The target is a YhcH/YjgK/YiaL family protein from Clostridium. The site we are looking at combines its N-terminal strand, the short helix and loop that follow, and a neighboring patch with both hydrophobic and acidic side chains.

Target sequence: MLISSLALAEHYDYLAEKFKIGYAFLRRPDLADLPVEKIELEQGVTASVQEYTTIPADEGKYETHDRYFDIHYIVAGREGFHLAPRDTLEEKIPYDAERDITIYHSPETASQVILSQGELIVVAPEEAHMPKMIAGEPCMVKKIVLKVPVS

Our starting design is a 70-residue minibinder: GYKSPAEYIAALEARFLAEARAAGKSLDFTVDADLDGEPLEIQFTVNRAKRRGKKEPLYWPIIRITERKQ

In silico complex, binder last:
Amino acid sequence: MLISSLALAEHYDYLAEKFKIGYAFLRRPDLADLPVEKIELEQGVTASVQEYTTIPADEGKYETHDRYFDIHYIVAGREGFHLAPRDTLEEKIPYDAERDITIYHSPETASQVILSQGELIVVAPEEAHMPKMIAGEPCMVKKIVLKVPVS
Amino acid sequence: GYKSPAEYIAALEARFLAEARAAGKSLDFTVDADLDGEPLEIQFTVNRAKRRGKKEPLYWPIIRITERKQ
């Protein structure tokens, strides 16, 4: 799991060159002005523009994706992520192939990180994440979620 | 450089996973590095986690890369 600014991810992300399409999209000067929408990019990469207020942990969901890496990029605000390896979690809702999602019960303990404006997190299929978490106070967040195919 | 930054970070990850596994506990590591003229701080949080239905624990890393300059 990688957490960095965009510039550092572009140069030092050891995971794959195939993320270039997603990182290039994040260079757009107009990200803050994009409407809530889903945008199809090249080679099966997608960008989802999202806006929401962060939520308490008992309202969140741990999830994994089998067919995509997630890249979450904070355009505005700050957001907590609760993190655990998928094979340490108990499944709550089995894999839905149409949505590419599995939902898990919350573990007793988890790693927590906070992302601020201009930072991103790369989440692999083996890594469960619970996004939208309050970090300090509830906060309005604008975020881009990139989905990069594993193959 | 003469060494890929991505390969260097992957090598640190493998070493720190092995060290945490040998210690039998969660460990944190911080490395100051100068890669391609960029002064970096690289944090590795290696977590020890119980696996469902397994006796052997899992050691898994969270890697955070930041610049050291003001």

Every structure and outcome here comes from a predictive model, and none has been measured.

At the outset, the binder's third strand pairs with the target's first, with Ile63 and Ile65 making backbone hydrogen bonds and Arg64 forming a salt bridge to target Glu119. On one side, the binder's helix lies against target Tyr12 and Tyr14. On the other, Trp60 rests on target Leu83, Ala84 and Pro85, and a loop carrying Arg51 and Arg52 meets target Asp87.

We compare each mutant with the reference, meaning the best design so far. Residues belong to the binder unless I call them the target's.

## Mutant 1

Ala33Val + Glu38Gln + Asn47Val gives a predicted gain. In the second strand, residue 38 leaves target Tyr12 and only grazes target Leu8, while Val47 gives up a hydrogen bond to target Ser111. Residue 33 has no consistent contact before or after. These changes hardly explain the gain, although a new hydrogen bond from Trp60 to target Glu127 may contribute. We carry all three mutations forward.

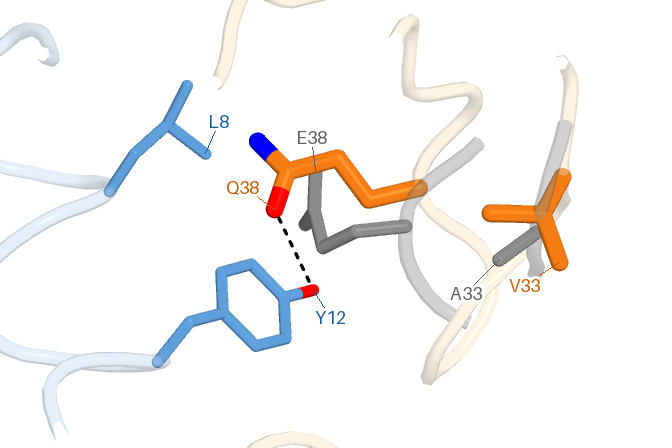
Glu38Gln and Ala33Val with target Leu8 and Tyr12, showing old side chains in gray, new ones in orange and target residues in blue. Each close-up shows one of several predicted models, with close polar atoms joined by dashes; only those that persist from model to model count as bonds in the text.

## Mutant 2

Gln38Ile + Arg64Trp is computed to be unfavorable. Ile38 finds target His11, and Trp64 lies against target Ile3 and Val113. But the arginine's salt bridge to target Glu119 is gone, as is its hydrogen bond to the backbone of target Ile114. The added hydrophobic contact probably cannot repay those polar losses.

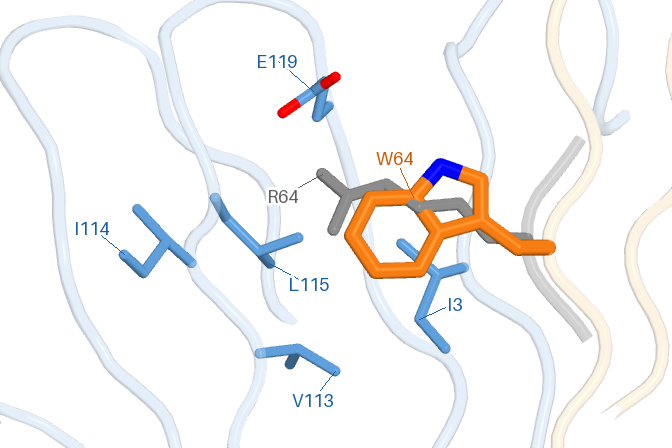
Arg64Trp with target Ile3, Val113, Ile114 and Glu119.

## Mutant 3

With Pro5Ala + Gln38Glu + Leu58Pro, the design is less likely to bind, by the model. Ala5 brushes target Tyr12, Glu38 makes no lasting contact, and residue 58 moves from target Pro85 to Thr88. Although Ala49 and Lys50 gain contacts, Arg52 loses its backbone hydrogen bond to target Asp87 and its contact with target Glu90. Proline often fits strands poorly, so Pro58 may be disturbing the nearby loop.

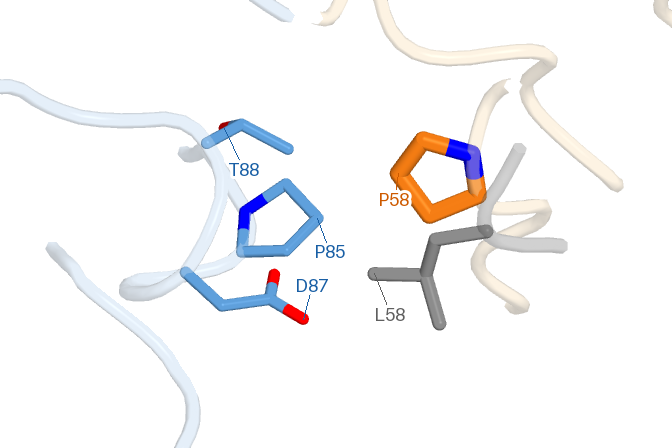
Leu58Pro with target Pro85, Asp87 and Thr88.

## Mutant 4

Ala6Met + Leu40Gly + Arg52Lys + Thr66Met brings a predicted loss. Met6 reaches target Tyr14 and residue 66 stays marginal, but Gly40 has no side chain to set against target Leu8. Lys52 keeps the backbone bond to target Asp87 while losing the arginine's packing along target Thr88, Leu89 and Glu90. Either loss could outweigh the contacts gained elsewhere.

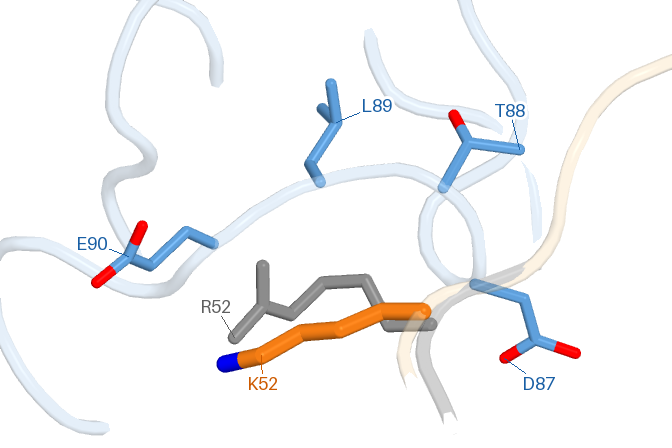
Arg52Lys beside target Asp87 through Glu90.

## Mutant 5

For Asp36Ser + Val47Leu + Trp60Met + Ile65Met, the predicted loss is large. Ser36 and Leu47 only skim the target, and Met65 keeps its strand pairing while adding target Ser4 and His11. The likelier cause is position 60. Tryptophan spans target Met1, Leu83, Ala84, Pro85 and Glu127, whereas the narrower methionine retains just the alanine and proline and cannot donate the hydrogen bond to the glutamate.

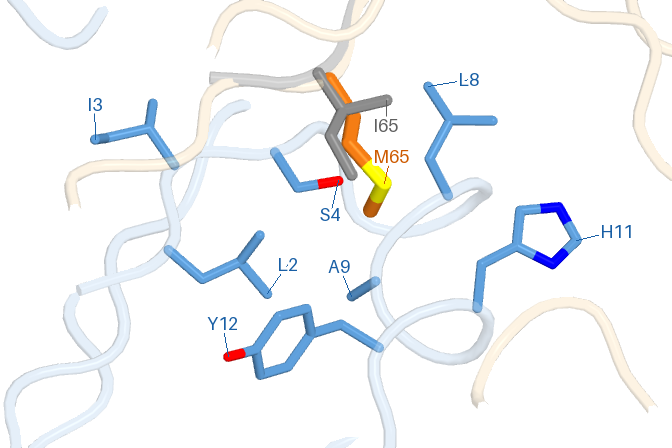
Ile65Met with target Leu2, Ile3, Ser4, Leu8 and His11.

## Mutant 6

Lys50Arg + Arg51Phe + Arg52His + Ile62Trp is far less likely to bind, by the model. The binder cannot be placed reliably, so we have only the old contacts to reason from. Phenylalanine cannot replace Arg51's salt bridge to target Asp87, and histidine lacks Arg52's reach. Tryptophan at 62 might also crowd the paired strands near target Met1 and Ile3.

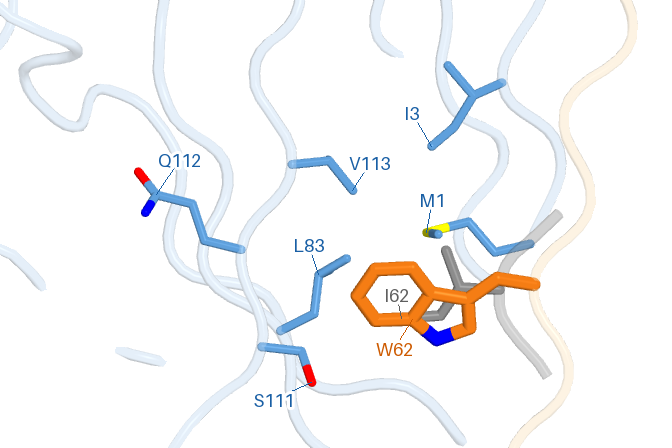
Ile62Trp with target Met1, Ile3, Leu83 and Ser111.

## Mutant 7

Ala6Ser + Ile65Lys + Glu67Arg is computed to be strongly unfavorable, and no trustworthy complex emerges. In the reference, Ala6 and Glu67 contribute little contact, but Ile65 nestles against target Leu2 and Leu8. Putting a charge between those leucines is a plausible cause.

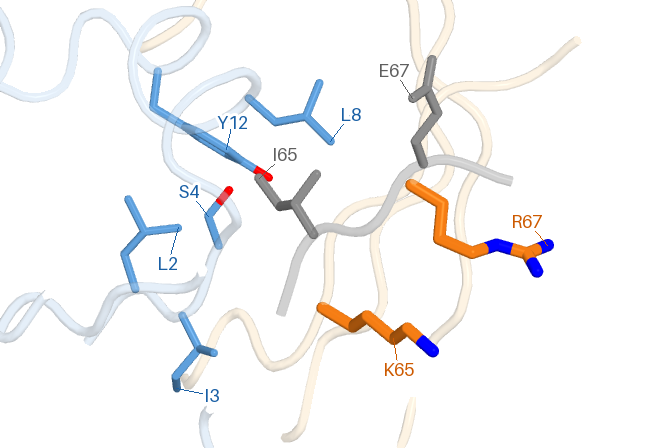
Ile65Lys and Glu67Arg with target Leu2, Ile3, Leu8 and Tyr12.

## Mutant 8

Ala22Glu + Val47His + Arg52Lys + Leu58Arg produces a large predicted loss. Glu22 stays off the interface, while His47 hydrogen-bonds to target Ser111, and Lys52 and Arg58 form salt bridges to target Glu90 and Asp87, respectively. However, Arg52's backbone bond and packing disappear, along with Trp60's hydrogen bond to target Glu127. Surface salt bridges compete with water, which may make them poor compensation for a closely fitted loop.

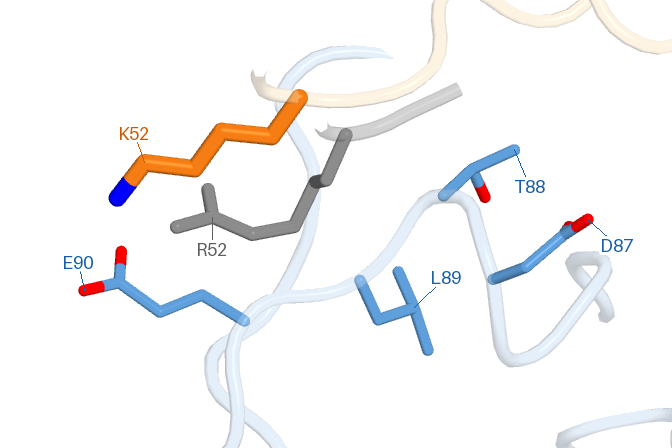
Arg52Lys with target Asp87, Thr88, Leu89 and Glu90.

## Mutant 9

Pro61Ala + Glu67Pro leaves the prediction essentially unchanged. Residue 61 bonds to target Met1 through its backbone, which alanine also does. Pro67 sits more closely against target Leu8, and Ala6 and Ile63 add contacts, with no evident net benefit. We keep the existing reference.

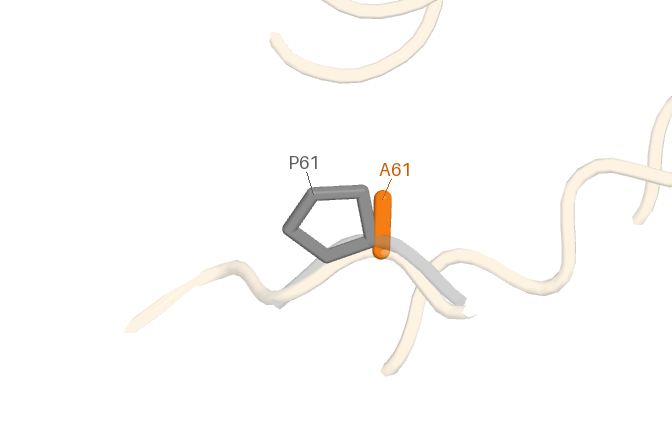
Pro61Ala, with no target residue near enough to be drawn.

## Mutant 10

Arg51Trp + Arg52Tyr + Trp60Leu + Pro61Ile makes binding much less likely, by the model, and leaves the binder's position uncertain. Both loop arginines are removed from the acidic stretch around target Asp87, and leucine offers far less surface than Trp60. This flank probably loses much of its support, though we cannot separate those effects from that of Ile61.

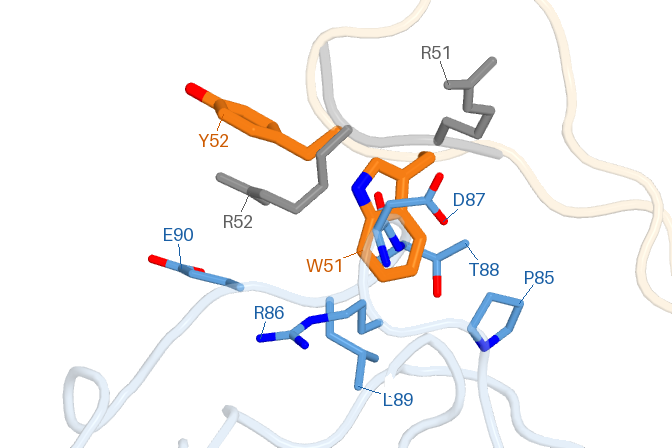
Arg52Tyr and Arg51Trp, overlaid on the reference's pose, with target Pro85 through Glu90.

## Mutant 11

Ala10Arg + Thr45Asn is computed to be favorable. Where Ala10 has no stable contact, the longer arginine reaches from the helix to hydrogen-bond with the backbone of target Asp13, and Ala6 now touches that residue too. Position 45 remains off the interface, making Arg10 the likelier contributor. Both mutations join the reference.

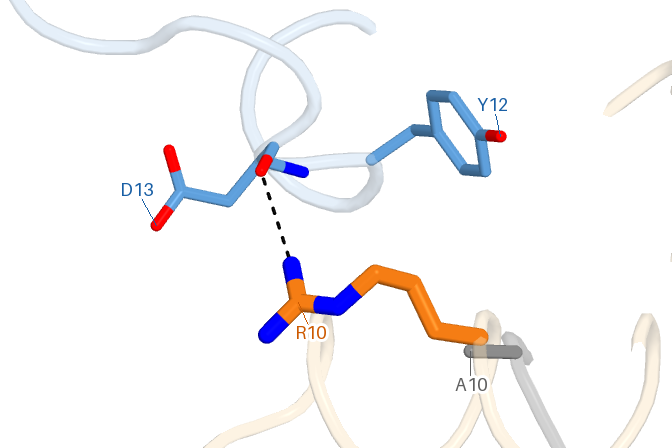
Ala10Arg with target Tyr12 and Asp13.

## Mutant 12

From Ile9Gln + Ala49Gly + Arg64Gln we get a large predicted loss, with no dependable placement of the binder. Ile9 had been packing against target His11 and Tyr12, a role that may suit polar glutamine poorly. Neutral Gln64 cannot form the salt bridge to target Glu119, and Gly49 may loosen the second strand.

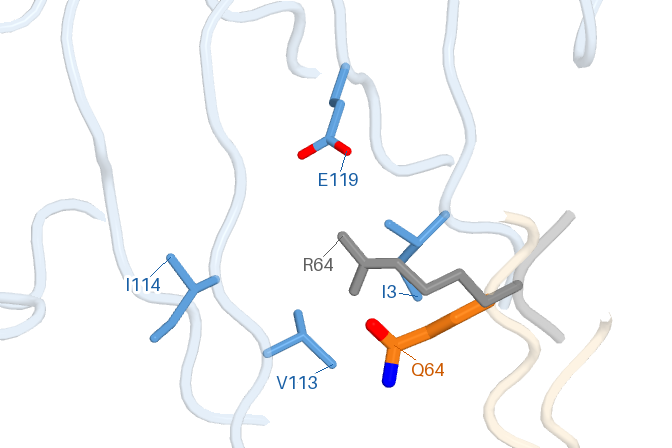
Arg64Gln with target Ile3, Val113, Ile114 and Glu119.

## Mutant 13

Ala49Phe + Trp60Tyr + Glu67Trp comes out strongly unfavorable in the computation. Phe49 gains packing around target Pro85, and Trp67 meets target Leu8. Tyr60 keeps the hydrogen bond to target Glu127 but loses target Leu83 and Ala84. The binder also shifts, and its helix gives up contacts with target His11 and Asp13, so the added bulk may come at the expense of the overall fit.

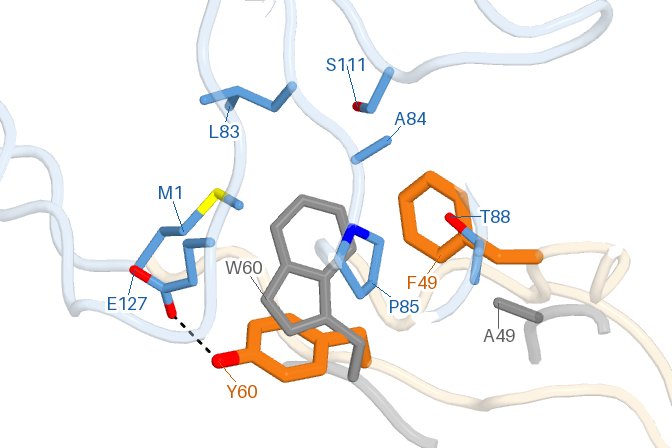
Trp60Tyr and Ala49Phe with target Leu83, Ala84, Pro85, Thr88 and Glu127.

## Mutant 14

Ile9Phe + Arg10Glu + Ala49Leu + Ile65Phe is much less likely to bind, by the model. Both phenylalanines touch target Tyr12, and Leu49 rests on target Pro85 and Thr88, but residues 6, 9 and 40 lose target His11. Glu10 drops the hydrogen bond to target Asp13 and brings a like charge near it. Repulsion and crowding could both play a part.

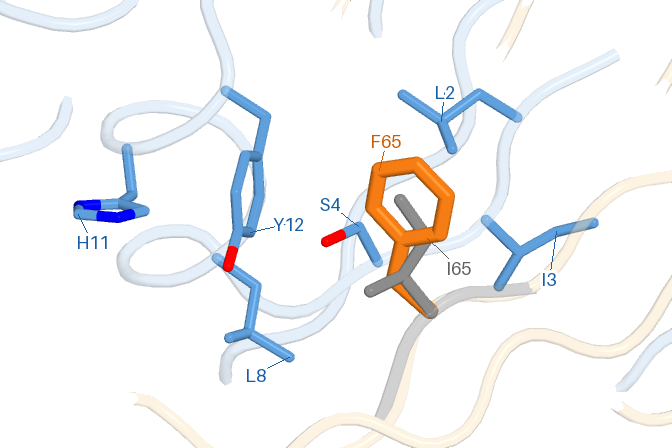
Ile65Phe with target Leu2, Leu8, His11 and Tyr12.

## Mutant 15

Arg51Lys + Glu67Tyr is a predicted loss. Tyr67 gains packing on target Leu8, but Lys51 loses the salt bridge to target Asp87 and makes only glancing contact. Since the charge at 51 is unchanged, arginine's length and forked tip may be what matters.

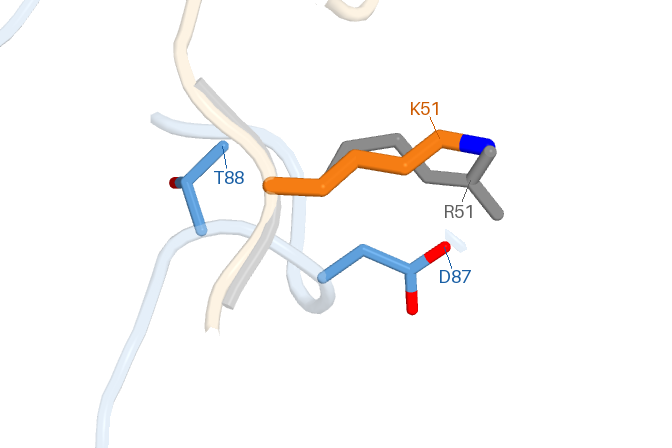
Arg51Lys with target Asp87 and Thr88.

## Mutant 16

With Asp34Thr + Lys55Ser + Pro61Ala + Lys69Pro, the design is more likely to bind, by the model. Residues 34, 55 and 69 make no persistent contact, and Ala61 preserves the backbone bond to target Met1. The helix trades contacts with target His11 and Asp13 for others with target Tyr12 and Tyr14. The contacts offer no clear cause, and Pro61Ala also appears in the neutral mutant 9. We keep all four mutations.

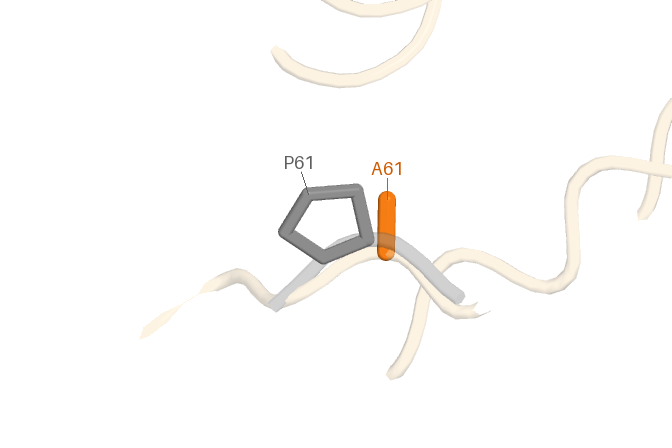
Pro61Ala, without any target residue within drawing distance.

## What the target asks for

Mutant 16 is our best design, with a large predicted gain over the start and a confidently modelled interface. It carries Ala10Arg + Ala33Val + Asp34Thr + Glu38Gln + Thr45Asn + Asn47Val + Lys55Ser + Pro61Ala + Lys69Pro.

Final sequence: GYKSPAEYIRALEARFLAEARAAGKSLDFTVDVTLDGQPLEIQFNVVRAKRRGKSEPLYWAIIRITERPQ

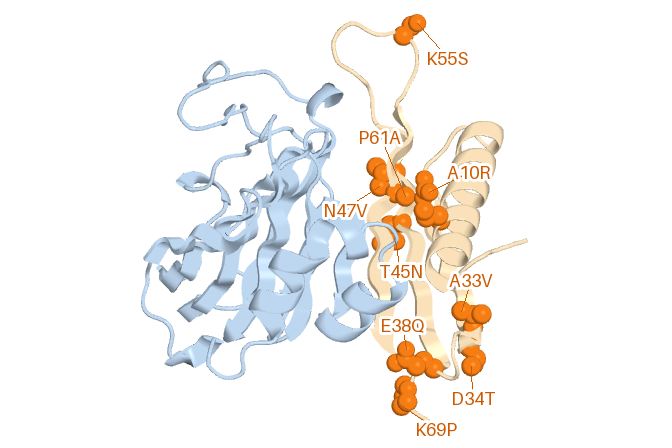
The whole final complex, with the target in pale blue, the binder in pale orange and side chains that differ from the start as orange spheres.

Because mutations always come in groups, the preferences at single positions are inferences. At the center, the predictions favor a strand whose residues 61, 63 and 65 pair with the backbone of target Met1 and Ile3. They favor compact hydrophobic isoleucines at 63 and 65 against target Leu2, a broad tryptophan at 60 over target Leu83 to Pro85, and arginine at 64 for target Glu119.

On one flank, they favor arginines at 51 and 52 along target Asp87 to Glu90, with a small Ala49 and a hydrophobic Leu58 beside target Pro85. On the other, Pro5, Ala6, Ile9, Leu35 and Leu40 give target Tyr12 a nonpolar surround, Gln38 hydrogen-bonds to it, and the long Arg10 lies against target Tyr14.

The predictions go against designs that shrink Trp60, put a charge at 65, add bulk at 49, or replace the interface arginines, even with lysine in the loop. They favor keeping these anchors intact while adjusting the positions around them.